# Designing a minibinder against a DUF6894 protein

The target is a DUF6894 domain-containing protein from Methylobacterium.

Target sequence: MPRYFIDLHDGSQPIHDEVGFDLPDLPAARAKVTRIMSAIARDMLPDVERQDYVACVRDGVGKVVYRARLSLAAEMVE

Starting binder: QFLKMLFSPKYKMIILFRYHIKKEKDKKGNIYYIPIIIIQILDEDANEIDSYIIEFPPSKSKKEAEKIAKKIIKKLTEEIKKLQ

The two are predicted to dock like this:
């Protein structure tokens, strides 16, 4: 079973997944990223303008094969 | 904003740490800032098992409250890594 690494970034400090996940294929890794991002979104507290999180999936040889961005852009409307 | 993710292969869980700074005003009109730590515990499929919201003593500046929150998350991360 292939191993994938999911690195999360919030724009301030990259965090590298040193452990990894054994997943059957890239669609499974994409689904796991989606579930992690959904958990982050549920508890996002607003600073008013922007919140951004990036997940990068690396394969067993270190190549980035998938990237997802979760973004909130908000503004006051007069 | 601040996010830390920790994967625990021993306990088969993913732990997410974030913080929020709550701005408050006392009866005299003085502004103070409360660091709030948010901890989400996910299983290995990233389904939520538990979440915790913890308030800590206030500070007079937002930057000091953020420094406190980051320090707490760093210490929690270090302690959890010792359990693995």
């Amino acid at each position: 079973m292939p191993r994938y690494f999911i690195d999360l970034h919030d724009g301030s400090q990259p965090i590298h997944d040193e452990v990894g996940f054994d997943l059957p294929d890239l669609p499974a890794a994409r689904a796991k990223v989606t579930r992690i991002m959904s958990a982050i979104a549920r508890d996002m507290l607003p600073d008013v303008e922007r919140q951004d999180y990036v997940a990068c999936v690396r394969d067993g040889v270190g190549k980035v094969v998938y990237r997802a961005r979760l973004s909130l852009a908000a503004e006051m409307v007069e | 904003q601040f996010l830390k993710m920790l994967f625990s292969p021993k306990y088969k869980m993913i732990i997410l740490f974030r913080y929020h700074i709550k701005k408050e005003k006392d009866k005299k009109g003085n502004i103070y800032y409360i660091p709030i730590i948010i901890i989400q515990i996910l299983d290995e499929d990233a389904n939520e098992i538990d979440s915790y919201i913890i308030e800590f003593p206030p500070s007079k500046s937002k930057k000091e409250a953020e420094k406190i929150a980051k320090k707490i998350i760093k210490k929690l991360t270090e302690e959890i890594k010792k359990l693995q």

Every structure and outcome here was computed, with effects inferred by comparing predicted interfaces, and none was measured.

## 1. K4E+I14L+R18L

The starting binder was our first template, meaning the best design so far. Its K4 touched target I15, its I14 touched target F21, and its R18 lay against target I40 and D43, hydrogen-bonding to their backbones. Incorporating K4E+I14L+R18L reduced predicted affinity. No reliable docking emerged, so we could not assign blame.

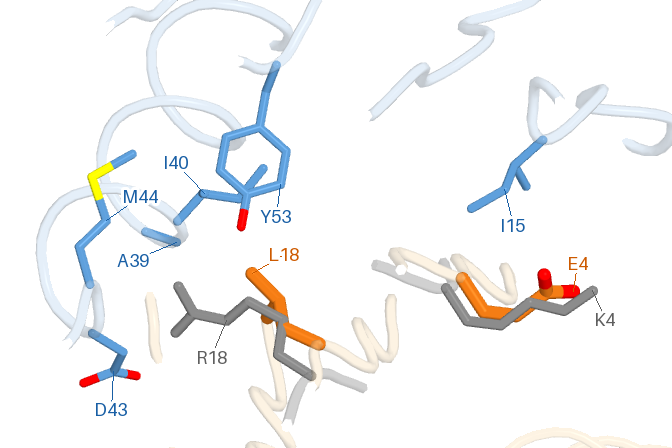
R18L and K4E near target I15, I40 and D43, with old side chains gray, new ones orange and target residues blue. Dashes in these pictures mark polar contacts in a single prediction; a bond that most other predictions lack is treated as absent in the text.

## 2. Q40V+E44F

Binder Q40 hydrogen-bonded to target D43 and the backbone of A39, while binder E44 reached target K32 through its backbone. When Q40V+E44F was introduced, modelled binding weakened. The binder's placement became uncertain. Valine cannot make glutamine's side-chain hydrogen bonds, a plausible cost, though E44F may also have mattered.

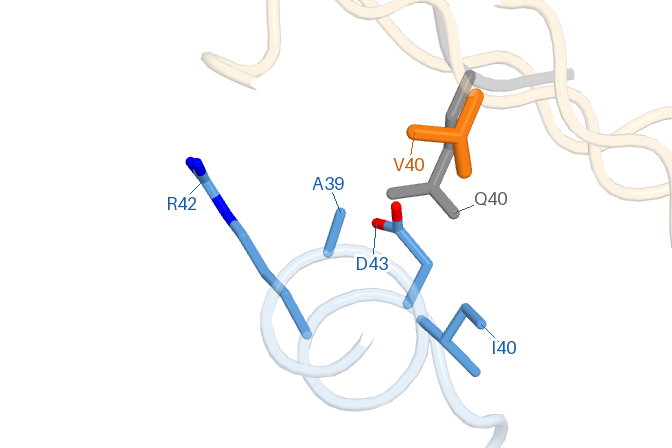
Q40V beside target A39 and D43.

## 3. F7Y+D45E+K75E

Binder F7 rested on target V19 and F21, binder D45 made a backbone hydrogen bond to target R35, and K75, in the binder's helix, had no lasting contact. Carrying F7Y+D45E+K75E, the binder was predicted to bind like the template, which we kept. Y7 added target G20 and E45 preserved the backbone bond, while binder R18 lost its bond to target I40.

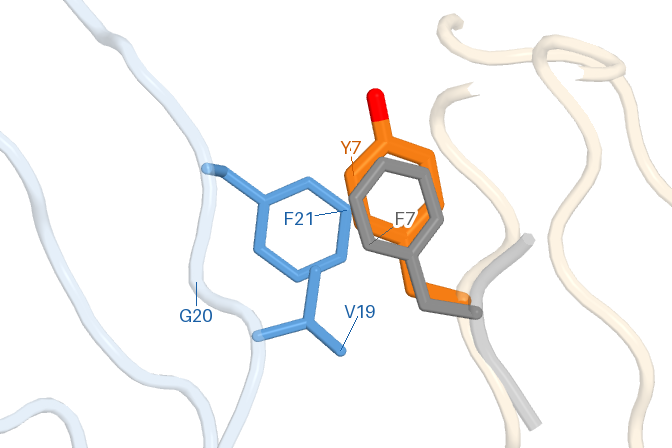
F7Y beside target V19, G20 and F21.

## 4. I14M+R18K+D45E

These binder positions met target F21, the I40 and D43 patch, and R35, respectively. With I14M+R18K+D45E, computed binding went down, and no dependable arrangement was found. D45E had just been tolerated, so suspicion fell on the other changes. Lysine keeps arginine's charge but lacks its broad, flat hydrogen-bonding tip.

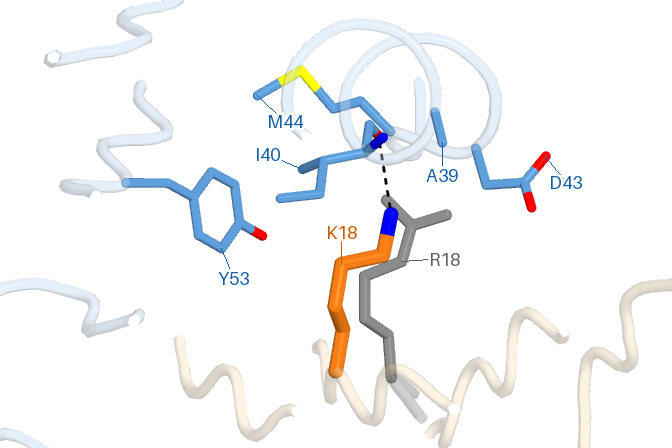
R18K near target I40 and D43.

## 5. E48L+A69G

Binder E48, in a loop, formed a salt bridge with target R42 but also sat near the like-charged D43. Binder A69 lay in the helix, off the interface. Edited by E48L+A69G, the binder was expected to bind more strongly, and it became the template.

L48 still leaned on R42. Binder M5, I36 and Q40 gained packing against target F21, L45 and A39, respectively, although Q1 lost hydrogen bonds. Relieving the repulsion may have outweighed losing the salt bridge, but A69G was never tested separately.

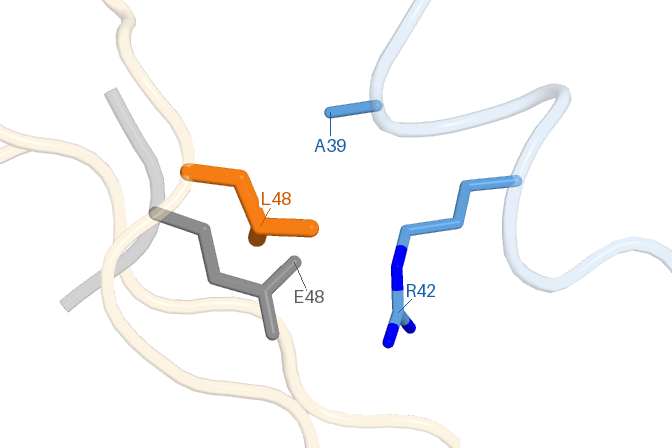
E48L beside target A39 and R42.

## 6. K4I+K22L+A46R

Binder K4 grazed target I15, K22 lay against target D47, and A46 against target R35. Once K4I+K22L+A46R was introduced, the design became a much weaker predicted binder, with no trustworthy position on the target. Removing a positive charge beside D47 and adding one beside R35 could both have hurt.

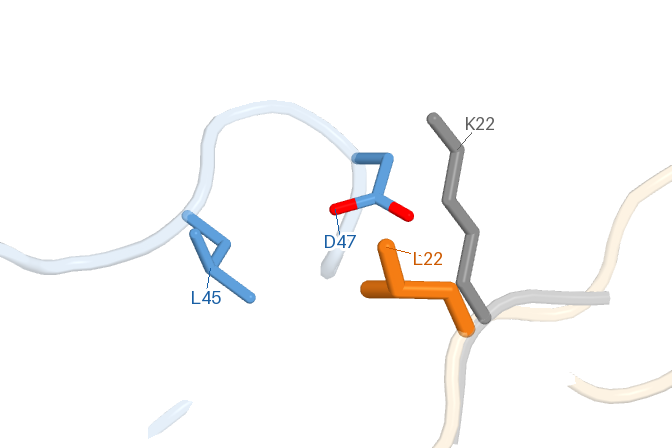
K22L near target L45 and D47, with the variant laid onto the template's pose.

## 7. A46S

Next came a single change at binder A46, the loop residue against target R35. Incorporating A46S lowered predicted affinity. Serine kept that contact and gained a hydrogen bond to target K32, but binder F2 lost its backbone bond to target D10, and packing shifted elsewhere. Perhaps anything larger than alanine nudged the whole binder. An added hydrogen bond did not guarantee a gain.

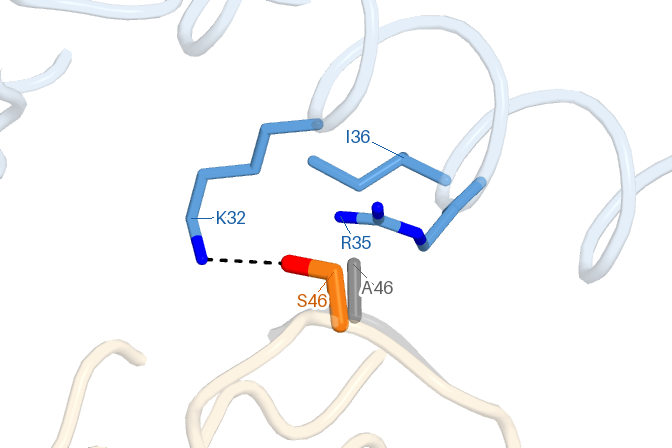
A46S among target K32, R35 and I36.

## 8. I36A+L42M

On the binder's third strand, I36 touched target L45, and L42 covered target I36 and A39. When I36A+L42M entered the template, modelled binding was essentially unchanged, and we kept neither change. Alanine lost L45 and methionine retained only target I36. Binder K22 picked up L45 and L16 reached target I40, which may have compensated.

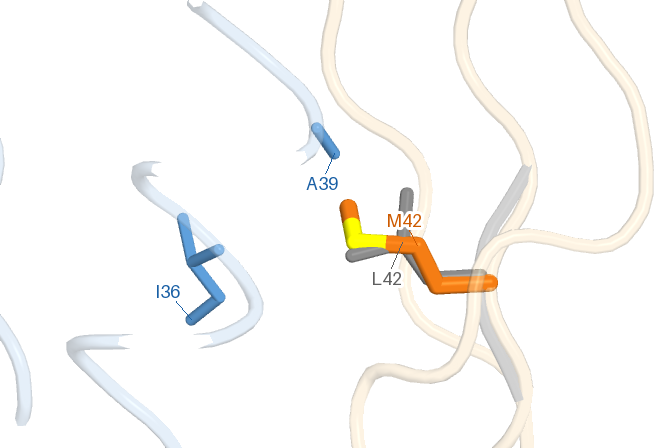
L42M beside target I36 and A39.

## 9. F7Y

Binder F7, on the first strand, now touched target V19, G20 and F21. Carrying F7Y alone, the binder was predicted to bind better and became the template. Tyrosine kept only F21 and showed no new hydrogen bond, so the contacts did not explain the gain. In design 3, its companions or the different template may have hidden the benefit.

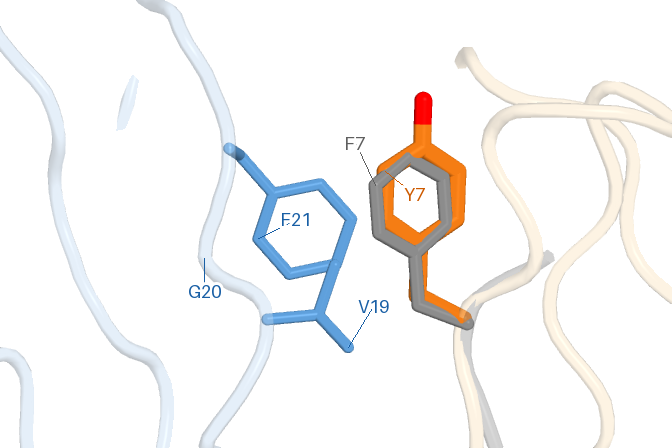
F7Y next to target V19, G20 and F21.

## 10. Q1Y+F2L+R18T

Binder Q1 touched target D10, and F2 bonded to it through the backbone. Binder R18 hydrogen-bonded to the backbones of target I40 and D43 and packed against I40 and Y53. With Q1Y+F2L+R18T, computed binding fell sharply.

Y1 found target D47 and Q51, and L2 kept the backbone bond, but T18 merely brushed Y53. Threonine was probably too short to cover this patch, though the changes were not separated.

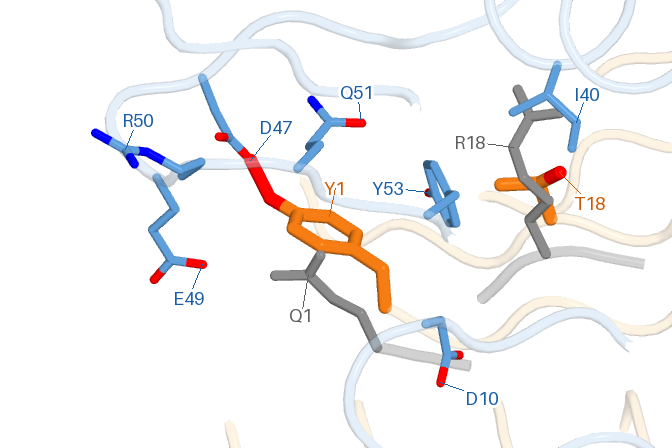
Q1Y and R18T near target D10, I40, D47, Q51 and Y53.

## 11. F2L+Y7G+D45S

Binder F2 and D45 made backbone bonds to target D10 and R35, while Y7 lay on target F21. Edited by F2L+Y7G+D45S, the binder was expected to bind less strongly. Both backbone bonds survived, but G7 only grazed target V19. Losing the aromatic ring against F21 was the likeliest cause.

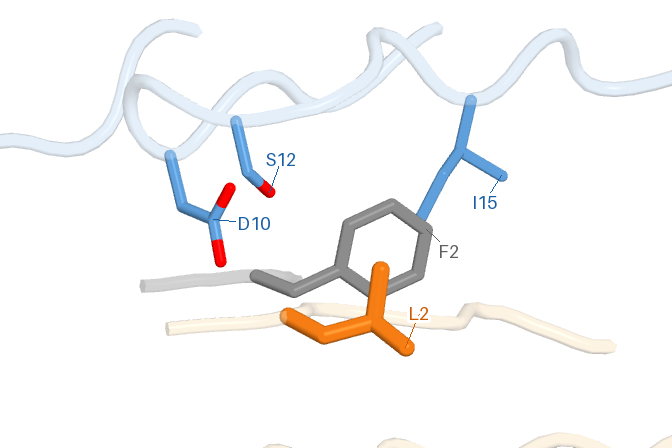
F2L near target D10, S12 and I15.

## 12. Q1M+K4F

Binder Q1 rested on target D10, and K4 on target I15. Once Q1M+K4F was introduced, predicted binding was neither tighter nor weaker, so the template stood. M1 skimmed target D10 and S12, and F4 kept I15. Extra hydrophobic character here apparently offered little.

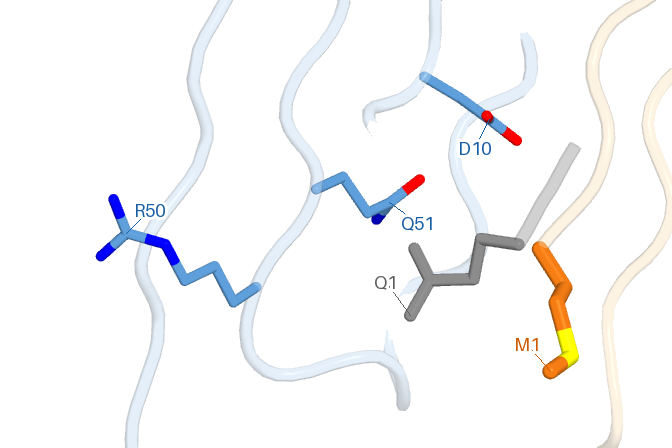
Q1M near target D10, R50 and Q51.

## 13. Y7F+L48E+P57K

Binder Y7 touched target F21 and L48 touched target R42, while P57 sat in a loop without steady contact. Incorporating Y7F+L48E+P57K reduced predicted affinity. F7 regained target V19 and G20, but E48 returned near target D43 without recovering its salt bridge. Undoing earlier changes plausibly caused the loss, although P57K could have contributed.

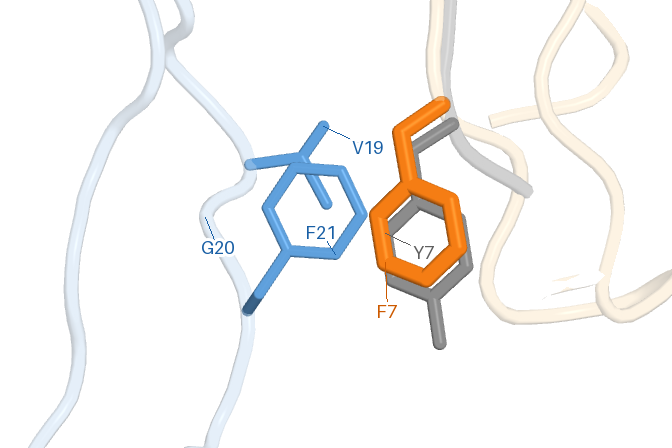
Y7F beside target V19, G20 and F21.

## 14. L3I

Binder L3, near the amino terminus, nestled against target L8 and Y53. When L3I was introduced, modelled binding stayed about level, and we set it aside. Isoleucine also reached target H9, D10 and I40, and binder H20 gained a hydrogen bond to Y53, while binder Q40 lost packing on target A39. Broader contact alone was evidently not enough.

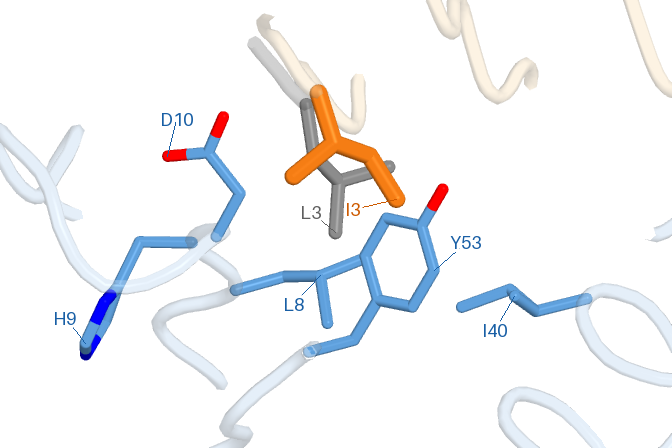
L3I among target L8, H9, D10, I40 and Y53.

## 15. R18S+L42F+E44F

Binder R18 engaged target I40, D43 and Y53, L42 covered target I36 and A39, and E44 bonded through its backbone to target K32. Carrying R18S+L42F+E44F, the binder was predicted to bind far worse, and its docking was unresolved. Serine may have left the I40 patch bare, or the new rings may have crowded the target's helix.

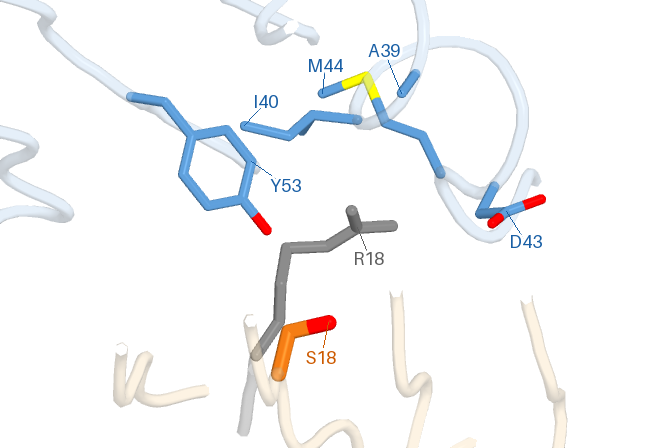
R18S near target I40, D43 and Y53.

## 16. Q1S+L3I+R18W

Binder Q1 touched target D10, L3 met target L8 and Y53, and R18 still held the backbones of target I40 and D43. With Q1S+L3I+R18W, computed binding rose greatly, giving us a new template.

S1 hydrogen-bonded to target D10 and Y53. I3 added packing on target I40 and D10, plus a backbone bond to D10. W18 lay across I40 and D43 without arginine's hydrogen bonds. Since L3I alone had been neutral, the gain probably needed Q1S, R18W or both. Position 18 seemed to favor a large side chain with a flat face, which arginine and tryptophan share and leucine, lysine, threonine and serine lack.

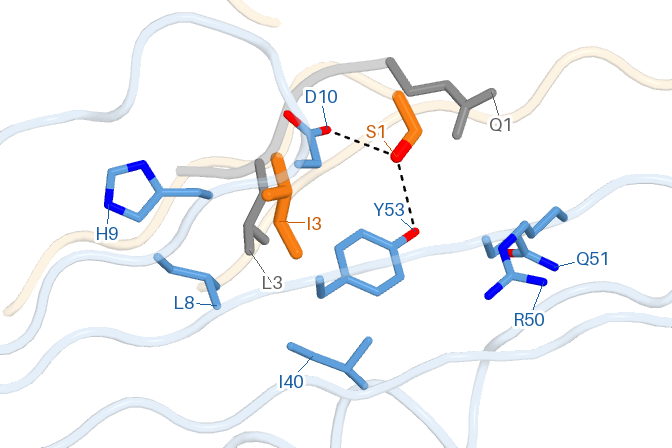
L3I and Q1S among target L8, D10, I40 and Y53.

## 17. D45Y

Binder D45 met target R35 through a backbone hydrogen bond. Edited by D45Y, the binder was expected to bind just as strongly, and the template stayed. Tyrosine preserved the bond, as glutamate and serine had, suggesting that this side chain mattered little.

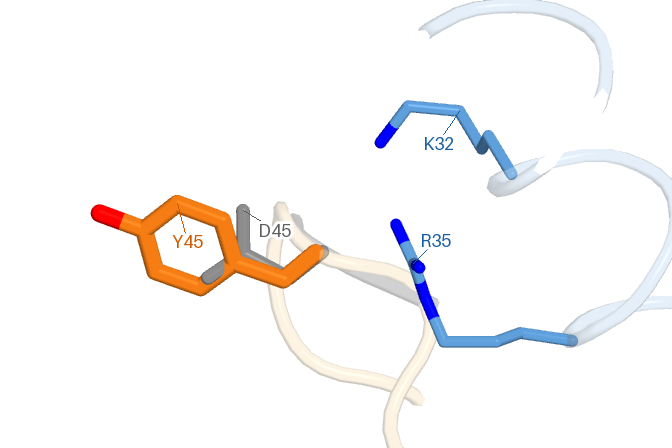
D45Y near target K32 and R35.

## 18. K4R+L16I+E79I

Binder K4 touched target I15 and hydrogen-bonded to the backbone of Q13. Binder L16 met target I36, while E79, in the binder's helix, had no stable contact. Once K4R+L16I+E79I was introduced, the design became a tighter predicted binder, and we kept it.

R4 preserved lysine's contacts, I16 moved onto target I40, and binder H20 gained contact with target D47. I79 stayed off the interface. Closer packing around I40 may have helped, but no change was isolated.

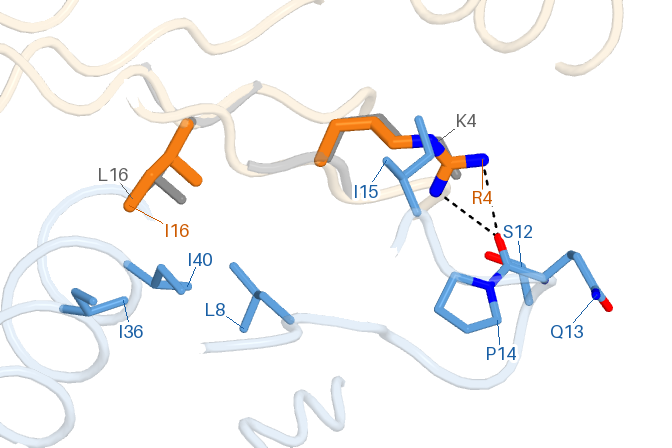
K4R and L16I near target Q13, I15, I36 and I40.

## What the predictions favored

Design 18 was the best overall, with a confidently modelled interface and much stronger predicted binding than the start. It carried Q1S+L3I+K4R+F7Y+L16I+R18W+E48L+A69G+E79I.

Final binder: SFIRMLYSPKYKMIIIFWYHIKKEKDKKGNIYYIPIIIIQILDEDANLIDSYIIEFPPSKSKKEAEKIGKKIIKKLTEIIKKLQ

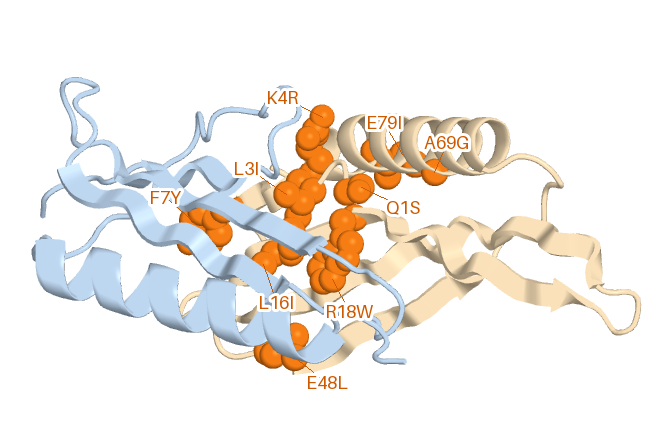
The final complex, with the target pale blue, the binder pale orange and side chains that differ from the start as orange spheres.

The predictions favored hydrophobic cover for target L8, I36 and I40, supplied by binder I3, M5, I16, W18 and L42, with a large, flat side chain at 18. Against target V19 and F21, they favored an aromatic ring at binder 7, preferably tyrosine, with I14 alongside.

Polar contacts framed this core. Binder positions 2 and 3 bonded through their backbones to target D10, R4 reached the backbone of target Q13, H20 bonded to target D47, and Q40 held target A39 and D43. Beside target R42 and D43, uncharged leucine appeared preferable at binder 48, and beside target R35, alanine suited binder 46. Binder 45 seemed permissive.

The predictions argued against serine at binder 46. Less certainly, because these changes came in groups, they also disfavored a small or purely aliphatic residue at binder 18, glycine at 7, valine at 40, arginine at 46, and a negative charge at 48, next to target D43.